The target was a bacterial DUF3291 domain-containing protein: MTDYHLAELNIARFRLPMADPVNADFVNALDRVNALADGSEGFVWRLTGDAGNAMDIHAFADPNVAINMSVWRDIDALAAYTYRNPEHLAIMRRRKEWFEKMELSVVLWWVPAGHIPTVAEAIDRLERLRRTGPHAEAFTFSRPFPAPGQEAPEPVLDSCA

The starting binder was a nanobody: QVQLVESGGSLVQPGGSLRLSCAASGRTIRGYIVGWFRQAPGKEREFVAAIIVSIDFENYADSAKGRFTLSRDNTKNTVYLQMNSLKPDDTAVYYCAADTPDGGPLGLDELEYWGQGTQVTVSS

In silico complex, binder last:
């Protein structure tokens, strides 16, 4: 049986270009926040560019859209980093200072252990999520799915809600 | 849009217990992060505990760990906060709040939907 890890892509749109001084506190925190992820229980991998973070990776026509992608053992490991890490929470508390509100800006999917997802793969998963809603190959925290080969019968989801 | 109504607040003696309820309507709580917050007179509102309902992921403030426990009943569309070993410092208005976890990481104090609050008073 192939083991699986959980991939996560999130996107965010800066209100002003990343180099604008209003974004300095976010940009200056990146190395510290990324180091906390690297040391977190269940962390596997994260997308990096030349500077060791993802900020110089331009995957969208809008230059103000930033991406961040990472791989975790499972959804509990990702949630623990996201919601129990004080420095990550401190940055999230200030998110509206730097970023516009977006809908469906996070997608989750399972990858075989050892597989490193590409940016193109991740964008495809986000587009599939946005087109069809959560399903086994592209989902969300609100509607998680088990790894392949570990499926119980899928719960009946309320698609009308 | 979801509406939240808290209940269960009352006057208790130190060491006592209460269970607060956060009943939701309009949407199922299964798609939400649901949190409890409190505000004592003259203080800022503070985080107490939250649950990402779909994955049963719970997070507690240090002041709540070991004394307060989250639970939920999806059939009643309700999240509970069981509060044990209550202290006078726990006196506050307790608020329930909710938001979707799907729009990116959330600041817990920035949740979109809030109840009107329920008073908990712990006095000798």
């Amino acid at each position: 049986m192939t083991d699986y890890h959980l991939a996560e892509l999130n996107i965010a749109r800066f209100r002003l270009p990343m180099a604008d001084p209003v974004n300095a506190d976010f940009v200056n925190a990146l190395d510290r926040v990324n180091a906390l992820a690297d040391g977190s229980e269940g962390f596997v991998w994260r997308l990096t560019g030349d500077a060791g973070n993802a900020m110089d990776i331009h995957a969208f026509a809008d230059p103000n859209v930033a991406i961040n992608m990472s791989v975790w053992r499972d959804i509990d490991a990702l949630a623990a980093y996201t919601y129990r890490n004080p420095e990550h929470l401190a940055i999230m508390r200030r998110r509206k200072e730097w970023f516009e509100k977006m809908e469906l800006s996070v997608v989750l999917w399972w990858v075989p252990a050892g597989h490193i997802p590409t940016v193109a793969e991740a964008i495809d998963r986000l587009e599939r999520l946005r087109r069809t809603g959560p399903h086994a190959e592209a989902f969300t925290f609100s509607r998680p799915f088990p790894a392949p080969g570990q499926e119980a019968p899928e719960p009946v989801l309320d698609s009308c809600a | 849009q979801v509406q939240l109504v808290e209940s269960g607040g009352s006057l208790v003696q130190p060491g006592g217990s209460l269970r607060l309820s956060c009943a939701a309507s309009g949407r199922t709580i299964r798609g939400y992060i649901v949190g409890w917050f409190r505000q004592a007179p003259g203080k800022e509102r503070e985080f107490v505990a939250a649950i990402i309902v779909s994955i049963d992921f719970e997070n507690y403030a240090d002041s709540a760990k070991g004394r307060f426990t989250l639970s939920r009943d999806n059939t009643k569309n309700t999240v509970y906060l069981q509060m044990n070993s209550l202290k006078p410092d726990d006196t506050a208005v307790y608020y329930c709040a909710a938001d979707t976890p799907d729009g990116g990481p959330l600041g817990l104090d920035e949740l979109e939907y809030w109840g009107q609050g329920t008073q908990v008073t712990v006095s000798s």

The site comprised a helical region of the target from Ile75 to Lys96, a stretch from Lys101 to Val106, and a loop from Thr140 to Pro144. The nanobody's CDR2 lay against target Tyr83, Arg84 and Phe141, while CDR3 reached all three parts of the site. Residues are numbered sequentially along each chain, not by an antibody scheme.

All structures and outcomes were computed, with predictions rather than experiments deciding each verdict. Each round edited the best design so far, called the template.

Round 1 made Ser54→Lys in CDR2, where the serine hydrogen-bonded to the backbone of target Phe141 and rested against Ser142 and Pro144. The modelled interaction got much weaker. Lysine still touched the latter two residues but lost the hydrogen bond, probably because its long side chain could not place a donor so close to the binder's backbone.

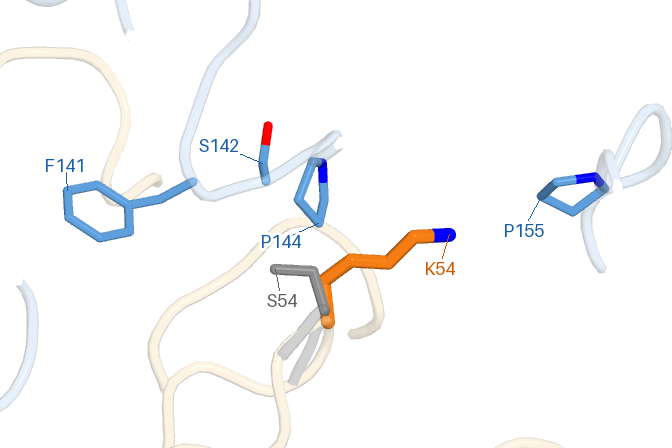
Binder Ser54→Lys, with the old side chain in gray, the new one in orange, and target Phe141, Ser142, Pro144 and Pro155 in blue. In every panel, a dashed line is a polar contact in that particular model; the description keeps to bonds found in a majority of the models.

Round 2 tried Gly103→Asn in CDR3. The glycine had made a hydrogen bond from its backbone to target Ser105. This edit was predicted to be helpful. Asparagine kept that bond, added another to the backbone of target Leu104, and lay against Met102 and Glu103. Next door, binder Asp102 gained a backbone-to-backbone bond with target Val106. The small amide appeared to fasten CDR3 more closely along this stretch, and Asn103 entered the template.

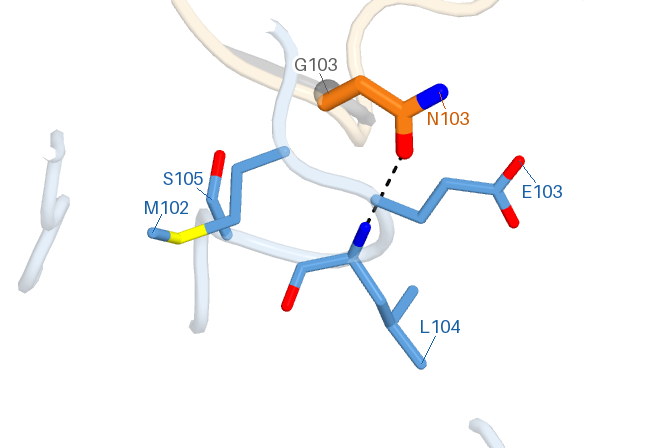
Binder Gly103→Asn beside target Met102, Glu103, Leu104 and Ser105.

In round 3, Ser54→His replaced the serine that bonded to the backbone of target Phe141. The change was predicted to be very harmful. Histidine touched only target Pro144, giving up both the hydrogen bond and the Ser142 contact. As with lysine, the likely problem was a large side chain where a short hydroxyl had fitted.

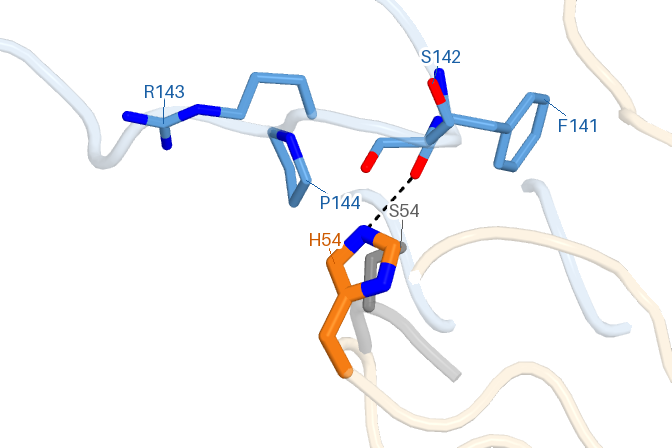
Binder Ser54→His with target Phe141, Ser142, Arg143 and Pro144.

Round 4 combined Asp102→Glu and Leu108→Thr in CDR3. The aspartate had hydrogen-bonded to target Thr140 and Ser142 while its backbone paired with Ser105 and Val106, and the leucine had leaned on target Tyr83 and Leu89. Together the edits greatly weakened the modelled interaction. Glutamate still reached Thr140 and Ser142 but lost the backbone pairing, and threonine found no steady contact. Either the longer acid or the loss of hydrophobic packing could have been responsible, or both.

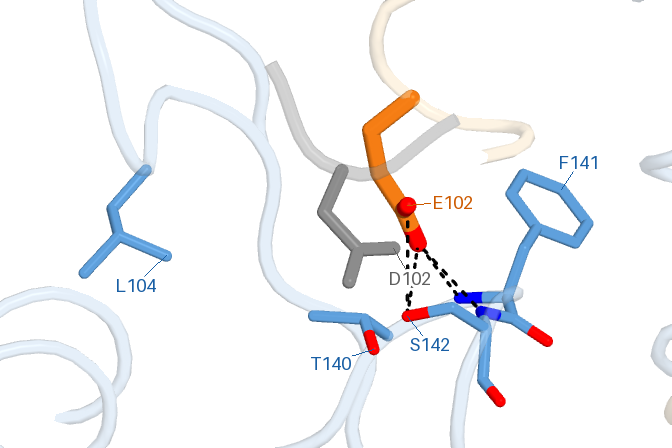
Binder Asp102→Glu among target Leu104, Thr140, Phe141 and Ser142.

Round 5 made Leu108→Ile alone, at the contact with target Tyr83 and Leu89. The modelled interaction got weaker. Isoleucine touched the same residues, so the contacts did not explain the loss, although branching nearer the backbone may have made for a poorer fit.

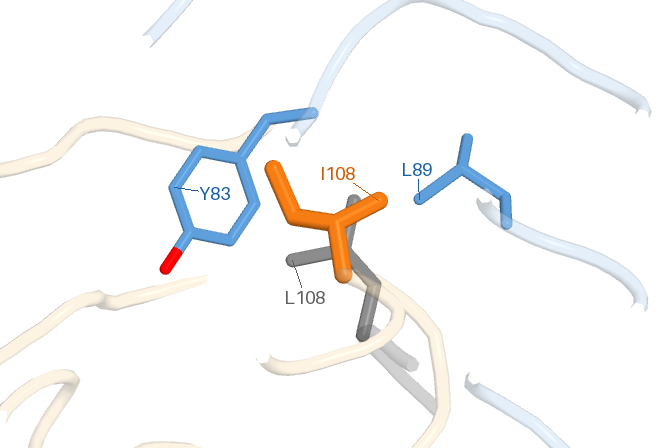
Binder Leu108→Ile next to target Tyr83 and Leu89.

Round 6 tested Asn103→Ala, at the residue that touched target Met102 and Glu103 and bonded to Leu104 and Ser105. The edit was predicted to be strongly harmful. Alanine only grazed Met102 and Ser105, and binder Asp102 lost its backbone pairing with target Ser105 and Val106. This suggested that the asparagine supported its neighbour's bonds as well as making its own.

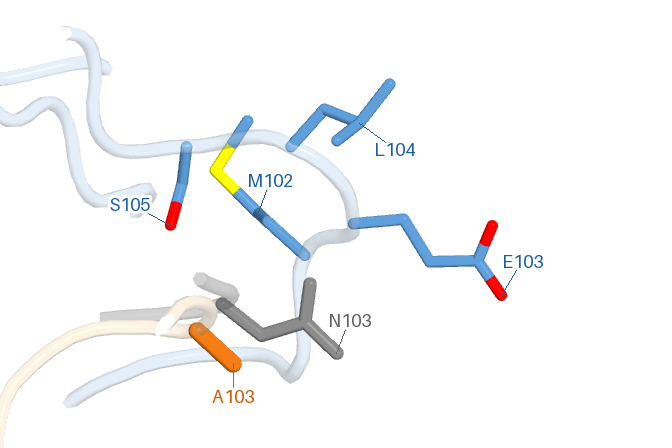
Binder Asn103→Ala with target Met102, Glu103, Leu104 and Ser105.

Round 7 made Asn103→Tyr, exchanging the amide that bonded to target Leu104 for an aromatic ring. The modelled interaction became far weaker. Tyrosine merely brushed target Leu104 and Val106, while binder Asp102 and Gly104 both lost their backbone bonds to that stretch. Since glycine, alanine and tyrosine all fared worse than asparagine, the position seemed to need a hydrogen-bonding group at a particular reach.

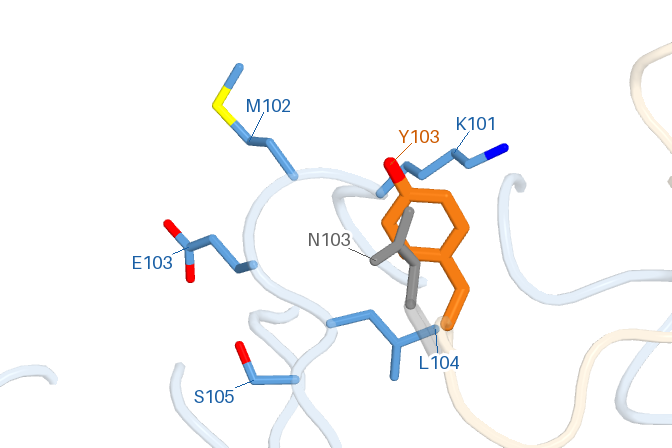
Binder Asn103→Tyr alongside target residues Lys101 through Ser105.

Round 8 moved to CDR1 with Arg30→Tyr. The arginine had rested on target Val156, outside the main site. The swap was predicted to be harmless but no real gain, and the template kept arginine. Tyrosine made only glancing contact with target Ser142 and Pro144, which implied that the Val156 contact had contributed little.

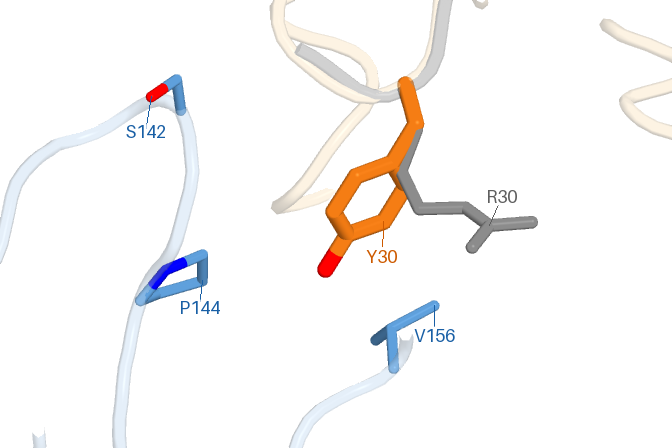
Binder Arg30→Tyr with target Ser142, Pro144 and Val156.

Round 9 paired Phe57→Trp in CDR2 with Asp102→Ile. The phenylalanine had sat against target Ala79, Ala80 and Arg84, and the aspartate had linked target Ser105 and Val106 to Thr140 and Ser142. The pair was predicted to be very harmful. Tryptophan spread further, onto target Asp76 and Tyr83, while isoleucine touched target Val106 and Phe141 but made none of the aspartate's hydrogen bonds. Losing that polar network was a plausible cause, though the tryptophan's own effect could not be separated.

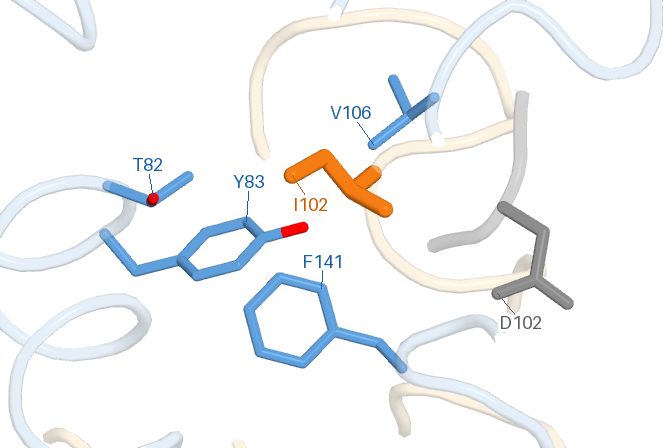
Binder Asp102→Ile, with the old binder laid onto the new pose, near target Thr82, Tyr83, Val106 and Phe141.

Round 10 brought Asp102→Gly together with Gly104→Lys. Both original residues had bonded through their backbones to target Ser105, and the aspartate also held Val106, Thr140 and Ser142. The modelled interaction weakened sharply. Gly102 scarcely met the target, Lys104 came close to the like charge of target Lys101, and binder Glu112 lost its salt bridge to that same lysine. Lost hydrogen bonds and charge repulsion may both have contributed.

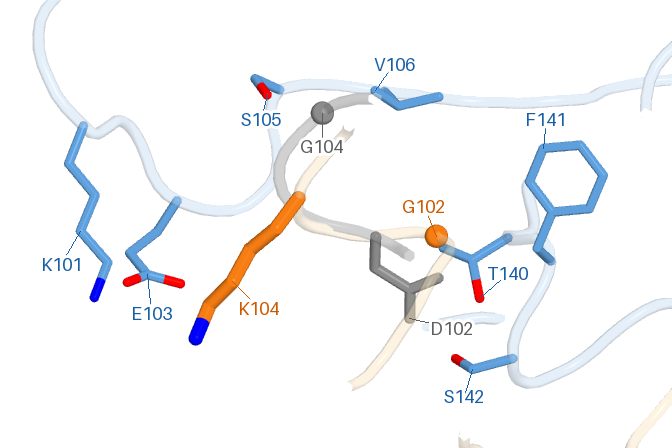
Binder Asp102→Gly and Gly104→Lys with target Lys101, Ser105, Val106, Thr140 and Ser142.

In round 11, Phe57→Tyr added a hydroxyl to the ring lying against target Ala79, Ala80 and Arg84. It was predicted to be highly harmful. Tyrosine kept the alanine contacts but hydrogen-bonded to Arg84 instead of packing against it. The new bond may not have repaid the lost packing or the cost of partly burying a polar group.

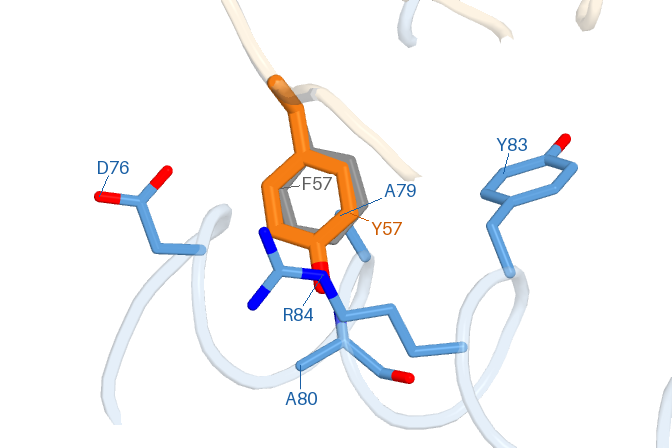
Binder Phe57→Tyr beside target Asp76, Ala79, Ala80, Tyr83 and Arg84.

Round 12 joined Glu58→Thr in CDR2 to Glu110→Asp in CDR3. Glu58 had bonded through its backbone to target Arg84, and in the template Glu110 only skimmed target Met92, Arg93, Arg95 and Lys96. The modelled interaction got stronger, and both edits were carried forward. Thr58 kept the backbone bond, while Asp110 formed a salt bridge with Lys96. Binder Asn103, Leu106 and Gly107 also gained hydrogen bonds to target Glu103, Tyr83 and Arg93, respectively, although binder Pro105 lost one to Arg95. The shorter acid may have helped CDR3 settle, but neither edit was tested alone.

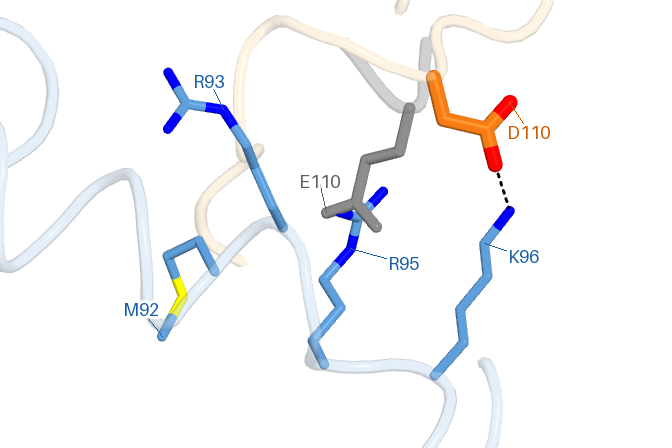
Binder Glu110→Asp with target Met92, Arg93, Arg95 and Lys96.

Round 13 made Gly31→Leu in CDR1 along with Phe57→Pro. The glycine had lightly touched target Ser142, and the phenylalanine had covered Ala79, Ala80 and Arg84. A much weaker modelled interaction resulted. The binder shifted on the target, with Leu31 reaching target Leu157, Pro57 holding no steady contact, and Ser54 leaving the target's Phe141 loop. Replacing the aromatic ring with a backbone-restricting proline could have unseated CDR2, though the added bulk at position 31 might also have moved the pose.

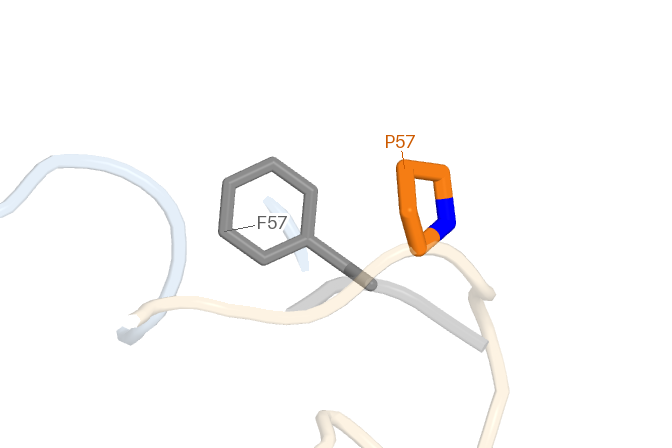
Binder Phe57→Pro, with the old binder laid onto the new pose and no target residue close enough to be drawn.

Round 14 tried Leu106→Pro in CDR3, where the leucine's backbone hydrogen-bonded to target Tyr83. This was predicted to be harmful. Proline rested against Tyr83 without the bond, consistent with its lack of a backbone NH. The bonds from binder Asp102 to target Val106 and from binder Asn103 to target Glu103 also disappeared, suggesting that the disturbance spread along the loop.

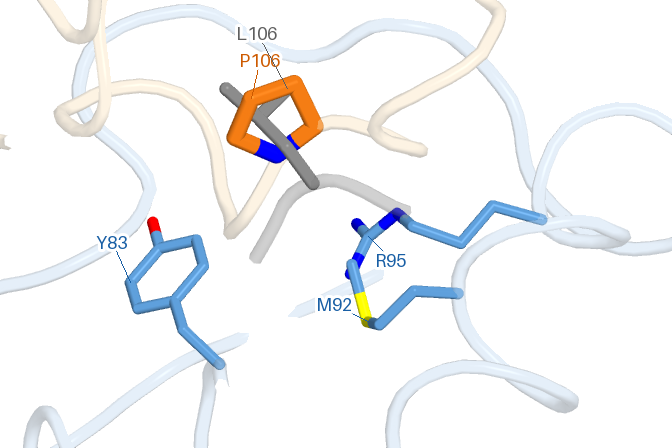
Binder Leu106→Pro near target Tyr83, Met92 and Arg95.

Round 15 tested Gly31→Lys, at the glycine that just reached target Ser142. The modelled interaction stayed about the same, and the edit was not kept. Lysine made the same faint contact, probably because this position lay at the rim of the interface with room for a flexible side chain.

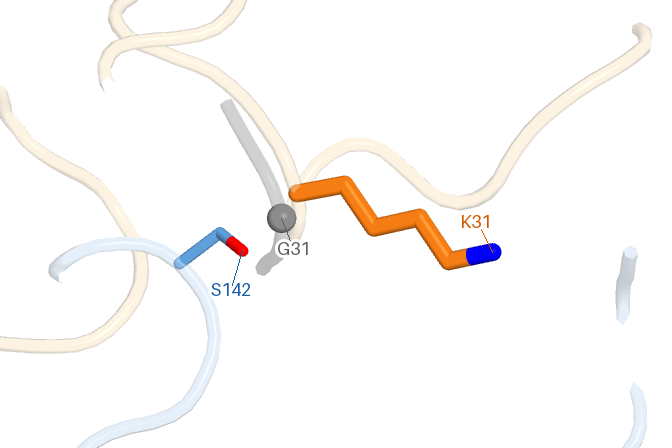
Binder Gly31→Lys beside target Ser142.

The best design was the template from round 12, carrying Glu58→Thr, Gly103→Asn and Glu110→Asp. Its predicted interface was confident, and its modelled interaction was far stronger than that of the starting nanobody.

Its sequence was: QVQLVESGGSLVQPGGSLRLSCAASGRTIRGYIVGWFRQAPGKEREFVAAIIVSIDFTNYADSAKGRFTLSRDNTKNTVYLQMNSLKPDDTAVYYCAADTPDNGPLGLDDLEYWGQGTQVTVSS

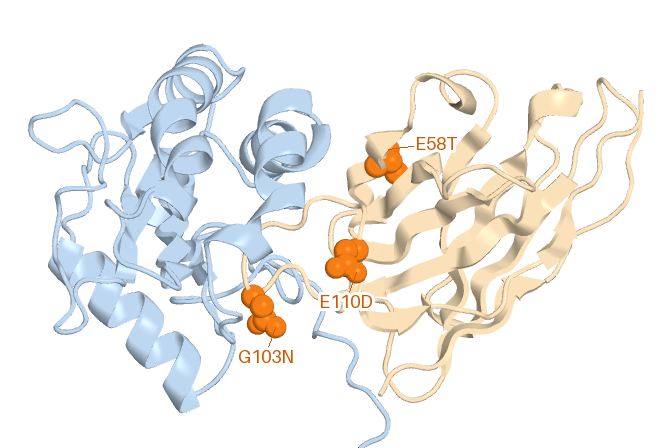
The whole final complex, with the target in pale blue, the binder in pale orange, and the changed side chains Thr58, Asn103 and Asp110 as orange spheres.

Against this target, the predictions favored short polar side chains where the binder met exposed backbone: Ser54 for target Phe141, Asp102 for Thr140 and Ser142, and Asn103 for Leu104. The case for Asp102 was less direct, since it was only ever edited alongside another residue. On the helices they favored closely fitted hydrophobic groups, namely Phe57 against target Ala79, Ala80 and Arg84, and Leu108 against Tyr83 and Leu89. Binder Ile33, Ile52, Ile55, Asn59, Pro101 and Pro105 also lined the interface but went untested. A short acid at position 110, facing target Lys96, was favored in combination with Thr58, while positions 30 and 31 each tolerated a single edit without benefit.

The predictions argued against large side chains at binder positions 54 and 103, removing the amide at 103, and proline at 106. Less certainly, they disfavored proline at 57 and a positive charge near target Lys101. Even conservative swaps at 57 and 108 weakened the modelled interaction, so exact side-chain shape appeared to matter as much as chemical class.